# Shaping a minibinder against sulfiredoxin

The surface of sulfiredoxin covered by this binder had two characters. A hydrophobic patch spread across strands and a helix, and beside it a glycine-containing loop offered backbone groups close to positively charged side chains. The binder, 68 residues long, lay across both.

Target sequence: MANKKTEDTSTSIHSGHIQDVHTMPMKYLIRPFPSELDQNKVKSLMETLEDKELESSVPPIDVLWIKGREGGDYFYSFGGCHRYEAHKVLSRENIKVKLVRGNQEMLRTYLGASTPNLK

Starting binder: MKRLTESQLEFIRIFAYNADDAGELLRFLRRFSPEDVRLARSEIEEGILREVPRGEARQYFKVLRRYQ

Folding the sequences together gives this model.
């Protein structure tokens, strides 16, 4: 019910080659490593996010969506560090994401021996 | 010899150009062997040309020169 009235969110997955873009609570994003930030870029993105005419120009971040062994959903965020930080400093509950289906093998490529056993 | 599966290579390709700047790209790519990055390099370059503004792309390509 919550997103029934989402104006610009398209559910079409046909002929337009529409990206699988969603709005997602930031609390579900897992970022396993600290970021190195350019504070001028964070500030610029915060200004863009607060401008109602420009906010939609901020691209969604790519998020790796993994189903665990027991059906849990895990959403890993790699990259997009300034976009993520700008939302966090502004205390935004949600962020636009582009979901990329993945698996534990892809995650292990990045995390190596630190890869958790996802349930 | 070390090798990655096709899924692992695809992961590198997809997430490399999600970086917000060349520094983030470098930090992402440094976690993989140079050989693995080279296997994905053409796709990463194509993503940069498609997704990164022209004024910024030079610094991204500078990162990729490490992997020729």
């Amino acid at each position: 019910m919550a997103n029934k009235k989402t104006e610009d969110t398209s559910t079409s997955i046909h002929s337009g080659h529409i990206q699988d873009v969603h709005t997602m609570p930031m609390k579900y994003l897992i970022r396993p490593f600290p970021s190195e930030l350019d504070q001028n870029k964070v500030k610029s993105l915060m200004e863009t996010l607060e401008d109602k005419e420009l906010e939609s120009s901020v691209p969604p971040i790519d998020v790796l969506w993994i189903k665990g062994r027991e059906g849990g959903d895990y959403f890993y965020s790699f990259g997009g560090c300034h976009r993520y930080e700008a939302h966090k400093v502004l205390s935004r509950e949600n962020i636009k994401v582009k979901l990329v289906r993945g698996n534990q093998e892809m995650l292990r490529t990045y995390l190596g021996a630190s890869t958790p056993n996802l349930k | 010899m070390k090798r990655l599966t096709e899924s692992q290579l695809e992961f590198i390709r997809i997430f490399a150009y999600n970086a917000d700047d060349a520094g983030e790209l470098l930090r992402f790519l440094r976690r993989f062997s140079p050989e693995d990055v080279r296997l994905a390099r053409s796709e990463i370059e194509e993503g940069i040309l498609r997704e990164v503004p022209r004024g910024e792309a030079r610094q991204y390509f500078k990162v990729l020169r490490r992997y020729q």

All structures and all shifts in binding described here came from computation, not experiment. A script chose the changes, and each mutant was built on and compared with the baseline, the best design up to that point.

## The hydrophobic patch and the periphery

The first mutant combined Q8S, F11L and R31Y and came out far behind in the prediction. In the starting binder, Q8 hydrogen-bonded to target T109, F11 rested on target L64, F78, M106, T109 and Y110, and R31 hydrogen-bonded to the backbone of target Y110. The mutant had no reliable pose, and the loss could not be assigned to any one change.

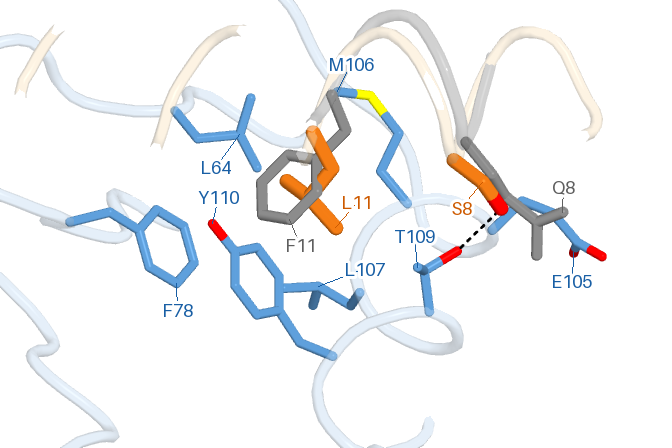
F11L and Q8S near target L64, F78, M106, T109 and Y110, with old side chains gray, new ones orange and target residues blue. Dashes in these pictures mark polar contacts in a single prediction; only those that persist from model to model count as bonds in the text.

E51L, in binder helix 3, ranked lower. The glutamate had made no lasting contact with the target, and the mutant could not be placed with confidence, so contacts offered no explanation.

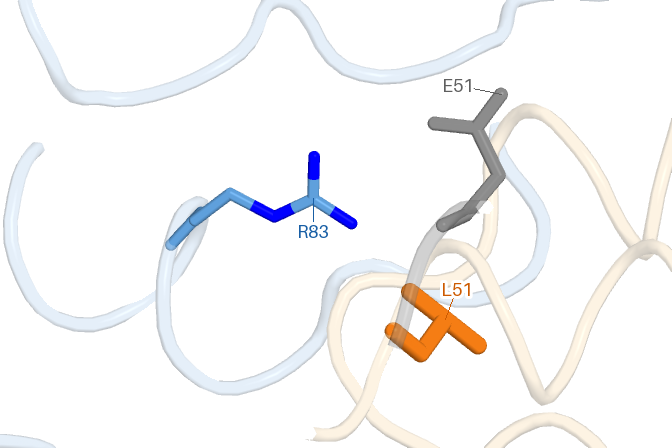
E51L near target R83, overlaid on the earlier design's pose.

D21N was predicted to bind far worse. Binder D21, in the loop between helices 1 and 2, only grazed target K41 and H82. Asparagine kept the shape but removed the charge, and the pose became uncertain, suggesting that attraction to the lysine mattered even with little direct contact.

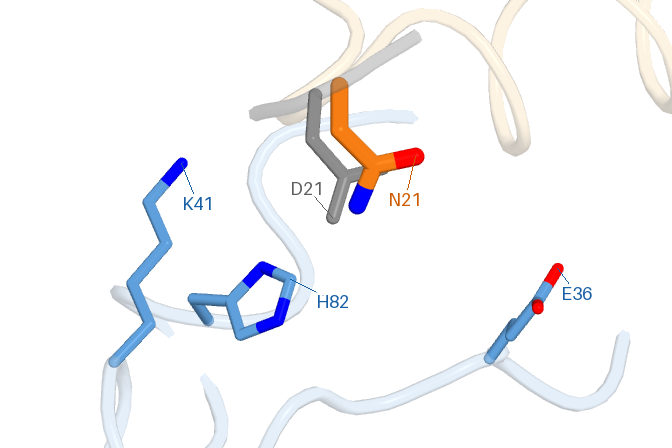
D21N with target E36, K41 and H82.

F11N also fell far behind in the prediction, with no dependable pose. A small polar amide probably could not replace the phenyl ring that had covered target L64, F78, M106 and Y110.

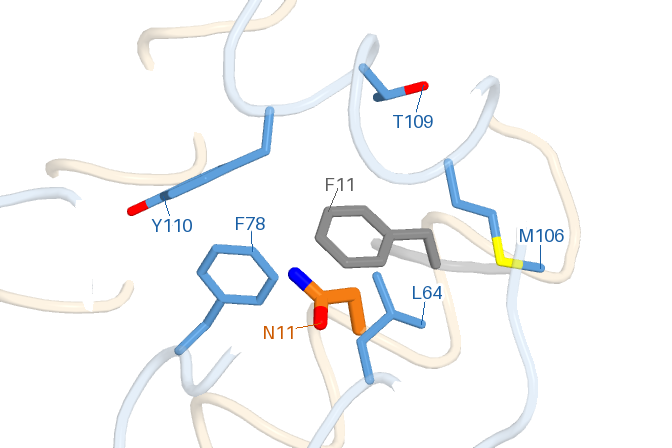
F11N among target L64, F78, M106, T109 and Y110, overlaid on the earlier design's pose.

## The loop and its polar surroundings

Together, D20H, D21H and R27Y were predicted to destabilize the complex greatly. Binder D20 had hydrogen-bonded to the backbone of target C81, H82 and R83 and formed a salt bridge with R83, while binder R27 had paired with target E36. Backbone NH groups beside an arginine make a natural site for a carboxylate. The mutant gave up these charges along with that of D21 and found no clear pose, leaving the share of each change unknown.

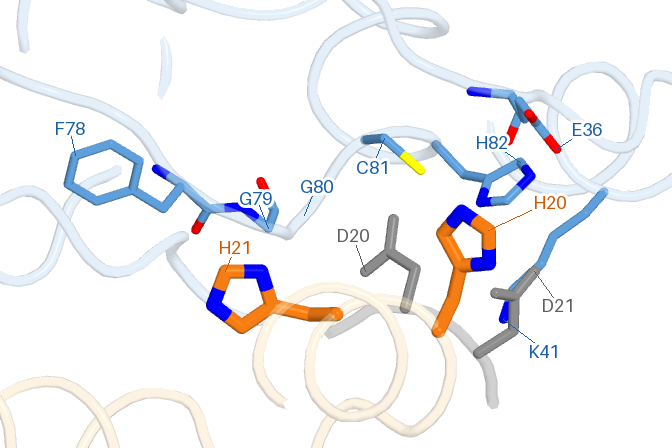
D20H and D21H near target K41, G80, C81 and H82, overlaid on the earlier design's pose.

D21H alone ranked far lower, again without a trustworthy pose. Histidine and asparagine differ in size and shape, but both lack a negative charge, which strengthened the inference that an acid suited the approach to target K41.

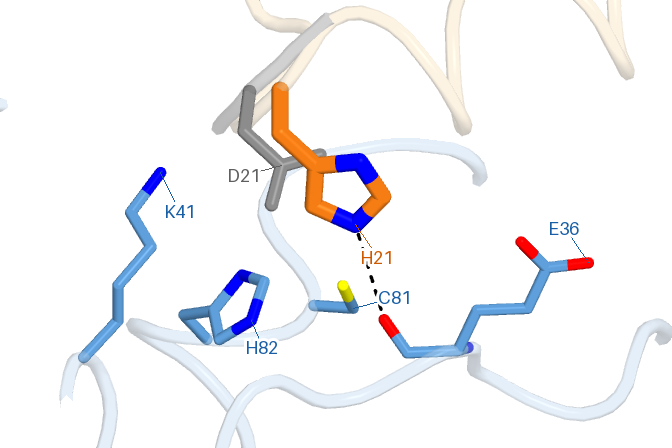
D21H with target E36, K41, C81 and H82.

The mutant carrying F11S, N18H and R31K was predicted to bind much worse. Binder N18 had hydrogen-bonded to target R83 and to the backbone of target D62 and F78, a setting that a histidine ring might crowd. However, the F11 ring and the R31 guanidinium were lost too, and no reliable pose remained to separate the effects.

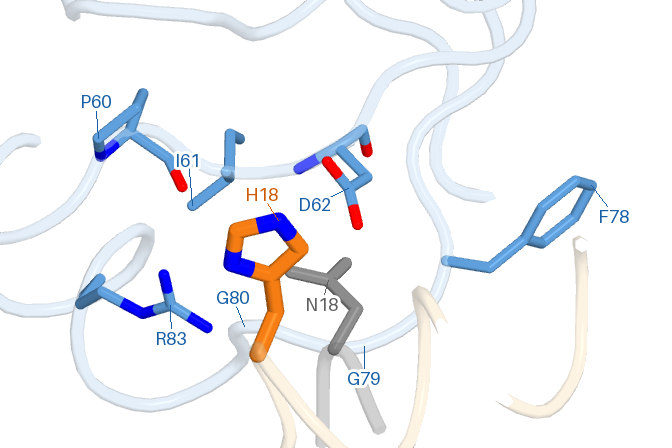
N18H among target D62, F78, G80 and R83, overlaid on the earlier design's pose.

## The aromatic positions

F15W came out behind in the prediction. Binder F15 had nestled against target D62, V63, L64, F78 and V100. The mutant's placement was uncertain, but the larger indole may have been too bulky for this space.

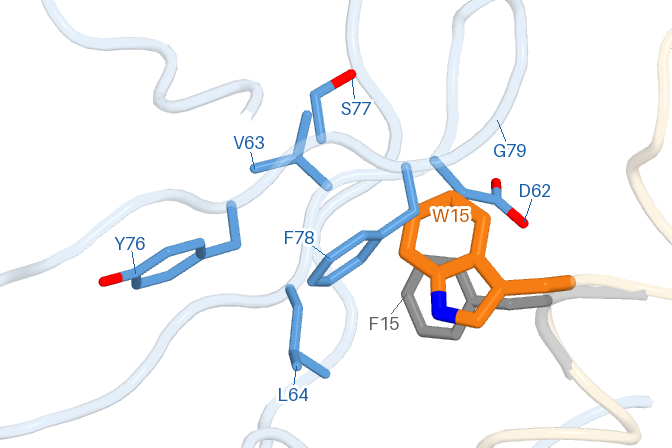
F15W with target D62, V63, L64, Y76 and F78.

Y17L ranked far higher and became the baseline. Neither tyrosine nor leucine at this helix 1 position kept a steady contact with the target, so the interface did not explain the gain. Leucine favors helices and may have steadied the binder's own fold.

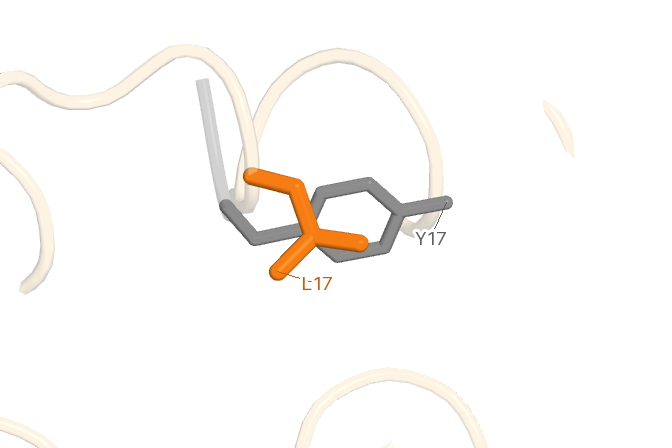
Y17L, with no target residue near enough to be drawn.

On the new baseline, the combination of F15L, F28S and R31W ranked far lower. It removed the binder's F15 ring from the target strands, took the F28 ring off target Y110, and replaced the arginine that lay against target F33 and Y110. No convincing pose emerged. Lost aromatic packing was a plausible cause, though none of the changes was isolated.

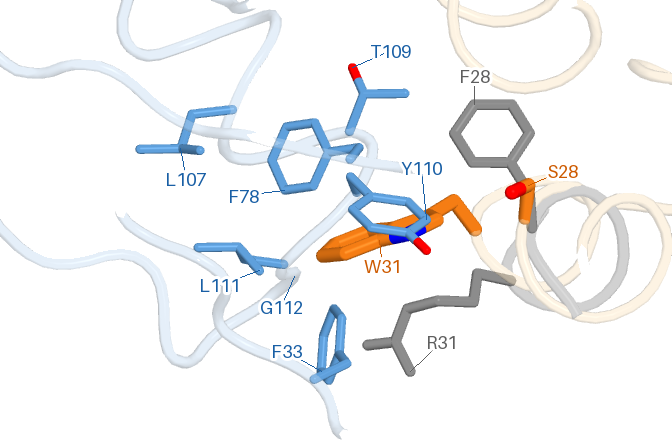
R31W and F28S near target F33, F78 and Y110, overlaid on the earlier design's pose.

F11L by itself was predicted to bind worse. Leucine still touched target M106 and Y110 but no longer reached L64 or F78. Binder F15 gained contact with target Y110, while binder R31 stopped packing against it and binder Q8 stopped packing against target E105. Leucine's smaller penalty than asparagine's, though on a different baseline, suggested that hydrophobicity helped but that spanning the patch took the full ring.

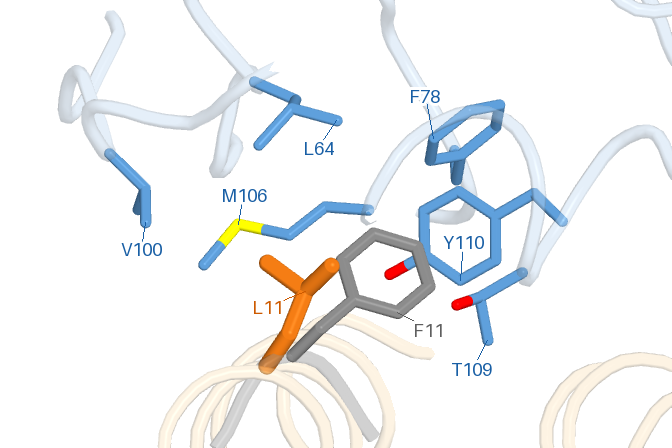
F11L with target L64, F78, M106 and Y110.

## The face of helix 2

The prediction put E24H far behind. Binder E24 had hydrogen-bonded to the backbone of target G80 and C81 and formed a salt bridge with the target's R31. Histidine gave no settled pose, probably because a shorter, largely neutral ring could not serve both roles.

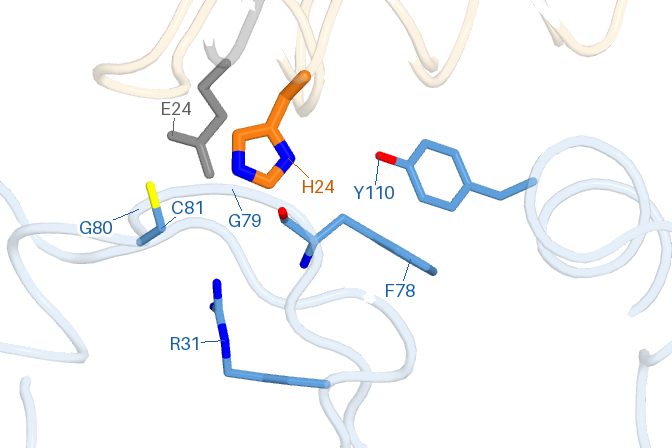
E24H with target R31, G79, G80 and C81.

R31V in the binder was predicted to destabilize the complex severely, and its pose was unreliable. The long arginine had lain against target F33 and Y110 and hydrogen-bonded to the Y110 backbone. Valine lacked both that reach and a side-chain donor, a likely reason for the loss.

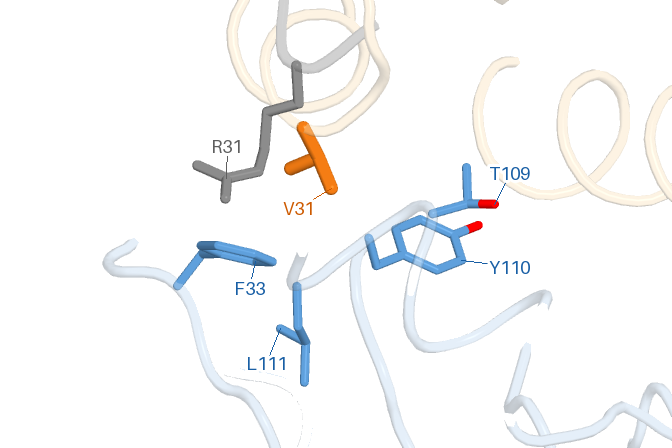
Binder R31V with target F33, T109, Y110 and L111.

## Helix 3 and the polar positions of helix 1

E51R ranked about level with the baseline and was not kept. The glutamate had no steady partner on the target, and the arginine merely brushed target D62. Reversing the charge here seemed to matter little.

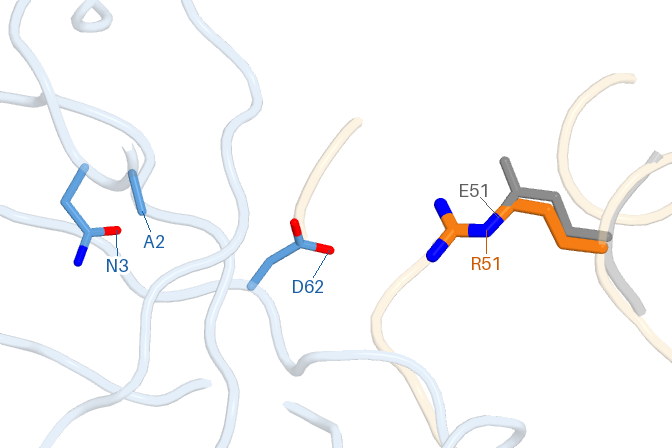
E51R with target A2, N3 and D62.

N18D was predicted to bind far better and became the baseline. The aspartate kept the hydrogen bonds to the backbone of target D62 and G80, lost the one to the F78 backbone, and added packing against G79. Its side-chain hydrogen bond to target R83 became a salt bridge, and binder F28 gained contact with target F78. Pairing with the arginine in a nearly unchanged shape apparently outweighed the nearby negative charge of target D62.

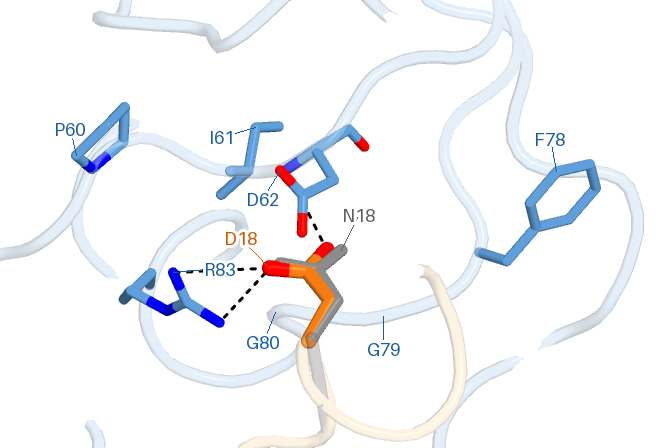
N18D with target I61, D62, G79, G80 and R83.

I48V came out far behind in the prediction. Neither side chain at this helix 3 position touched the target steadily, yet the pose shifted and binder D20 lost its packing against target R83. Removing a single carbon may have altered the internal packing that positioned the binding face.

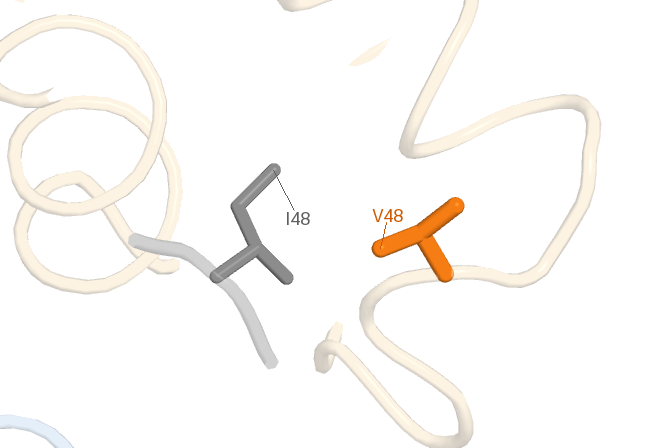
I48V, with the old binder overlaid on the new pose and no target residue near enough to be drawn.

Q8E, E51L and K62R together ranked higher, and all were kept. Binder Q8 had hydrogen-bonded to target E105 and T109. The glutamate gave up those bonds and packed against M106 and T109, close to the like charge of E105. Binder positions 51 and 62 had no lasting target contact before or after. The contacts did not clearly explain the gain, and no single change could be credited, particularly as E51L alone had ranked lower in the starting design.

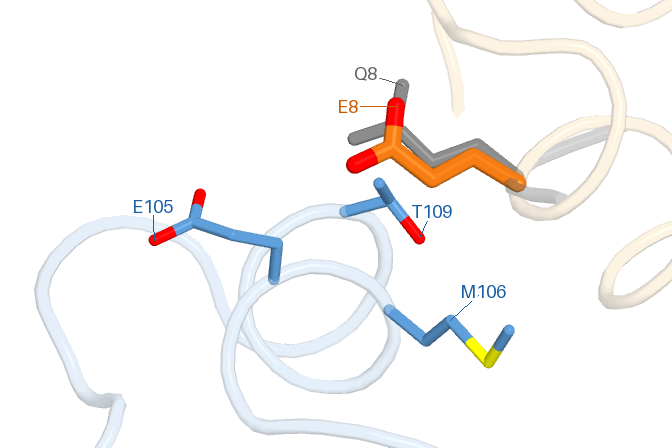
Q8E with target E105, M106 and T109.

## The interface as a whole

That mutant was the best design overall. It carried Q8E, Y17L, N18D, E51L and K62R, had a confidently modelled interface, and was predicted to bind far better than the starting binder.

Final binder: MKRLTESELEFIRIFALDADDAGELLRFLRRFSPEDVRLARSEIEEGILRLVPRGEARQYFRVLRRYQ

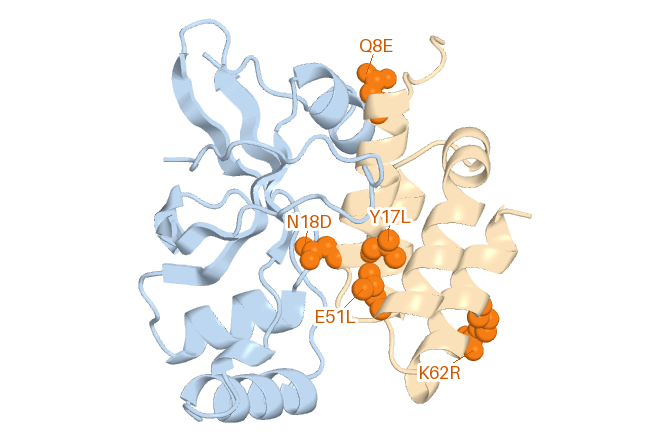
The final complex, with the target pale blue, the binder pale orange and the side chains that differ from the start as orange spheres.

On the hydrophobic patch formed by target L64, F78, V100, M106 and Y110, the predictions favored phenylalanine at binder positions 11 and 15. Smaller or polar side chains at 11 and a larger ring at 15 ranked lower. Binder I14, F28 and F32 extended this cover but were never changed alone.

Around the target loop, the predictions favored carboxylates: binder D18 and D20 at target R83, D21 at target K41, and E24 at the target's R31 and the G80 and C81 backbone. The evidence was direct for positions 18, 21 and 24, whereas D20 was changed only in combination. Binder arginines flanked the site, with R27 pairing with target E36 and R31 reaching target F33 and Y110. Away from the target, leucine was preferred to tyrosine at 17, and isoleucine to valine at 48.

In the predictions, the changes to avoid were neutralizing the acidic cluster, resizing the central rings, shortening binder R31 to valine, and trimming I48, even though it made no steady contact with the target.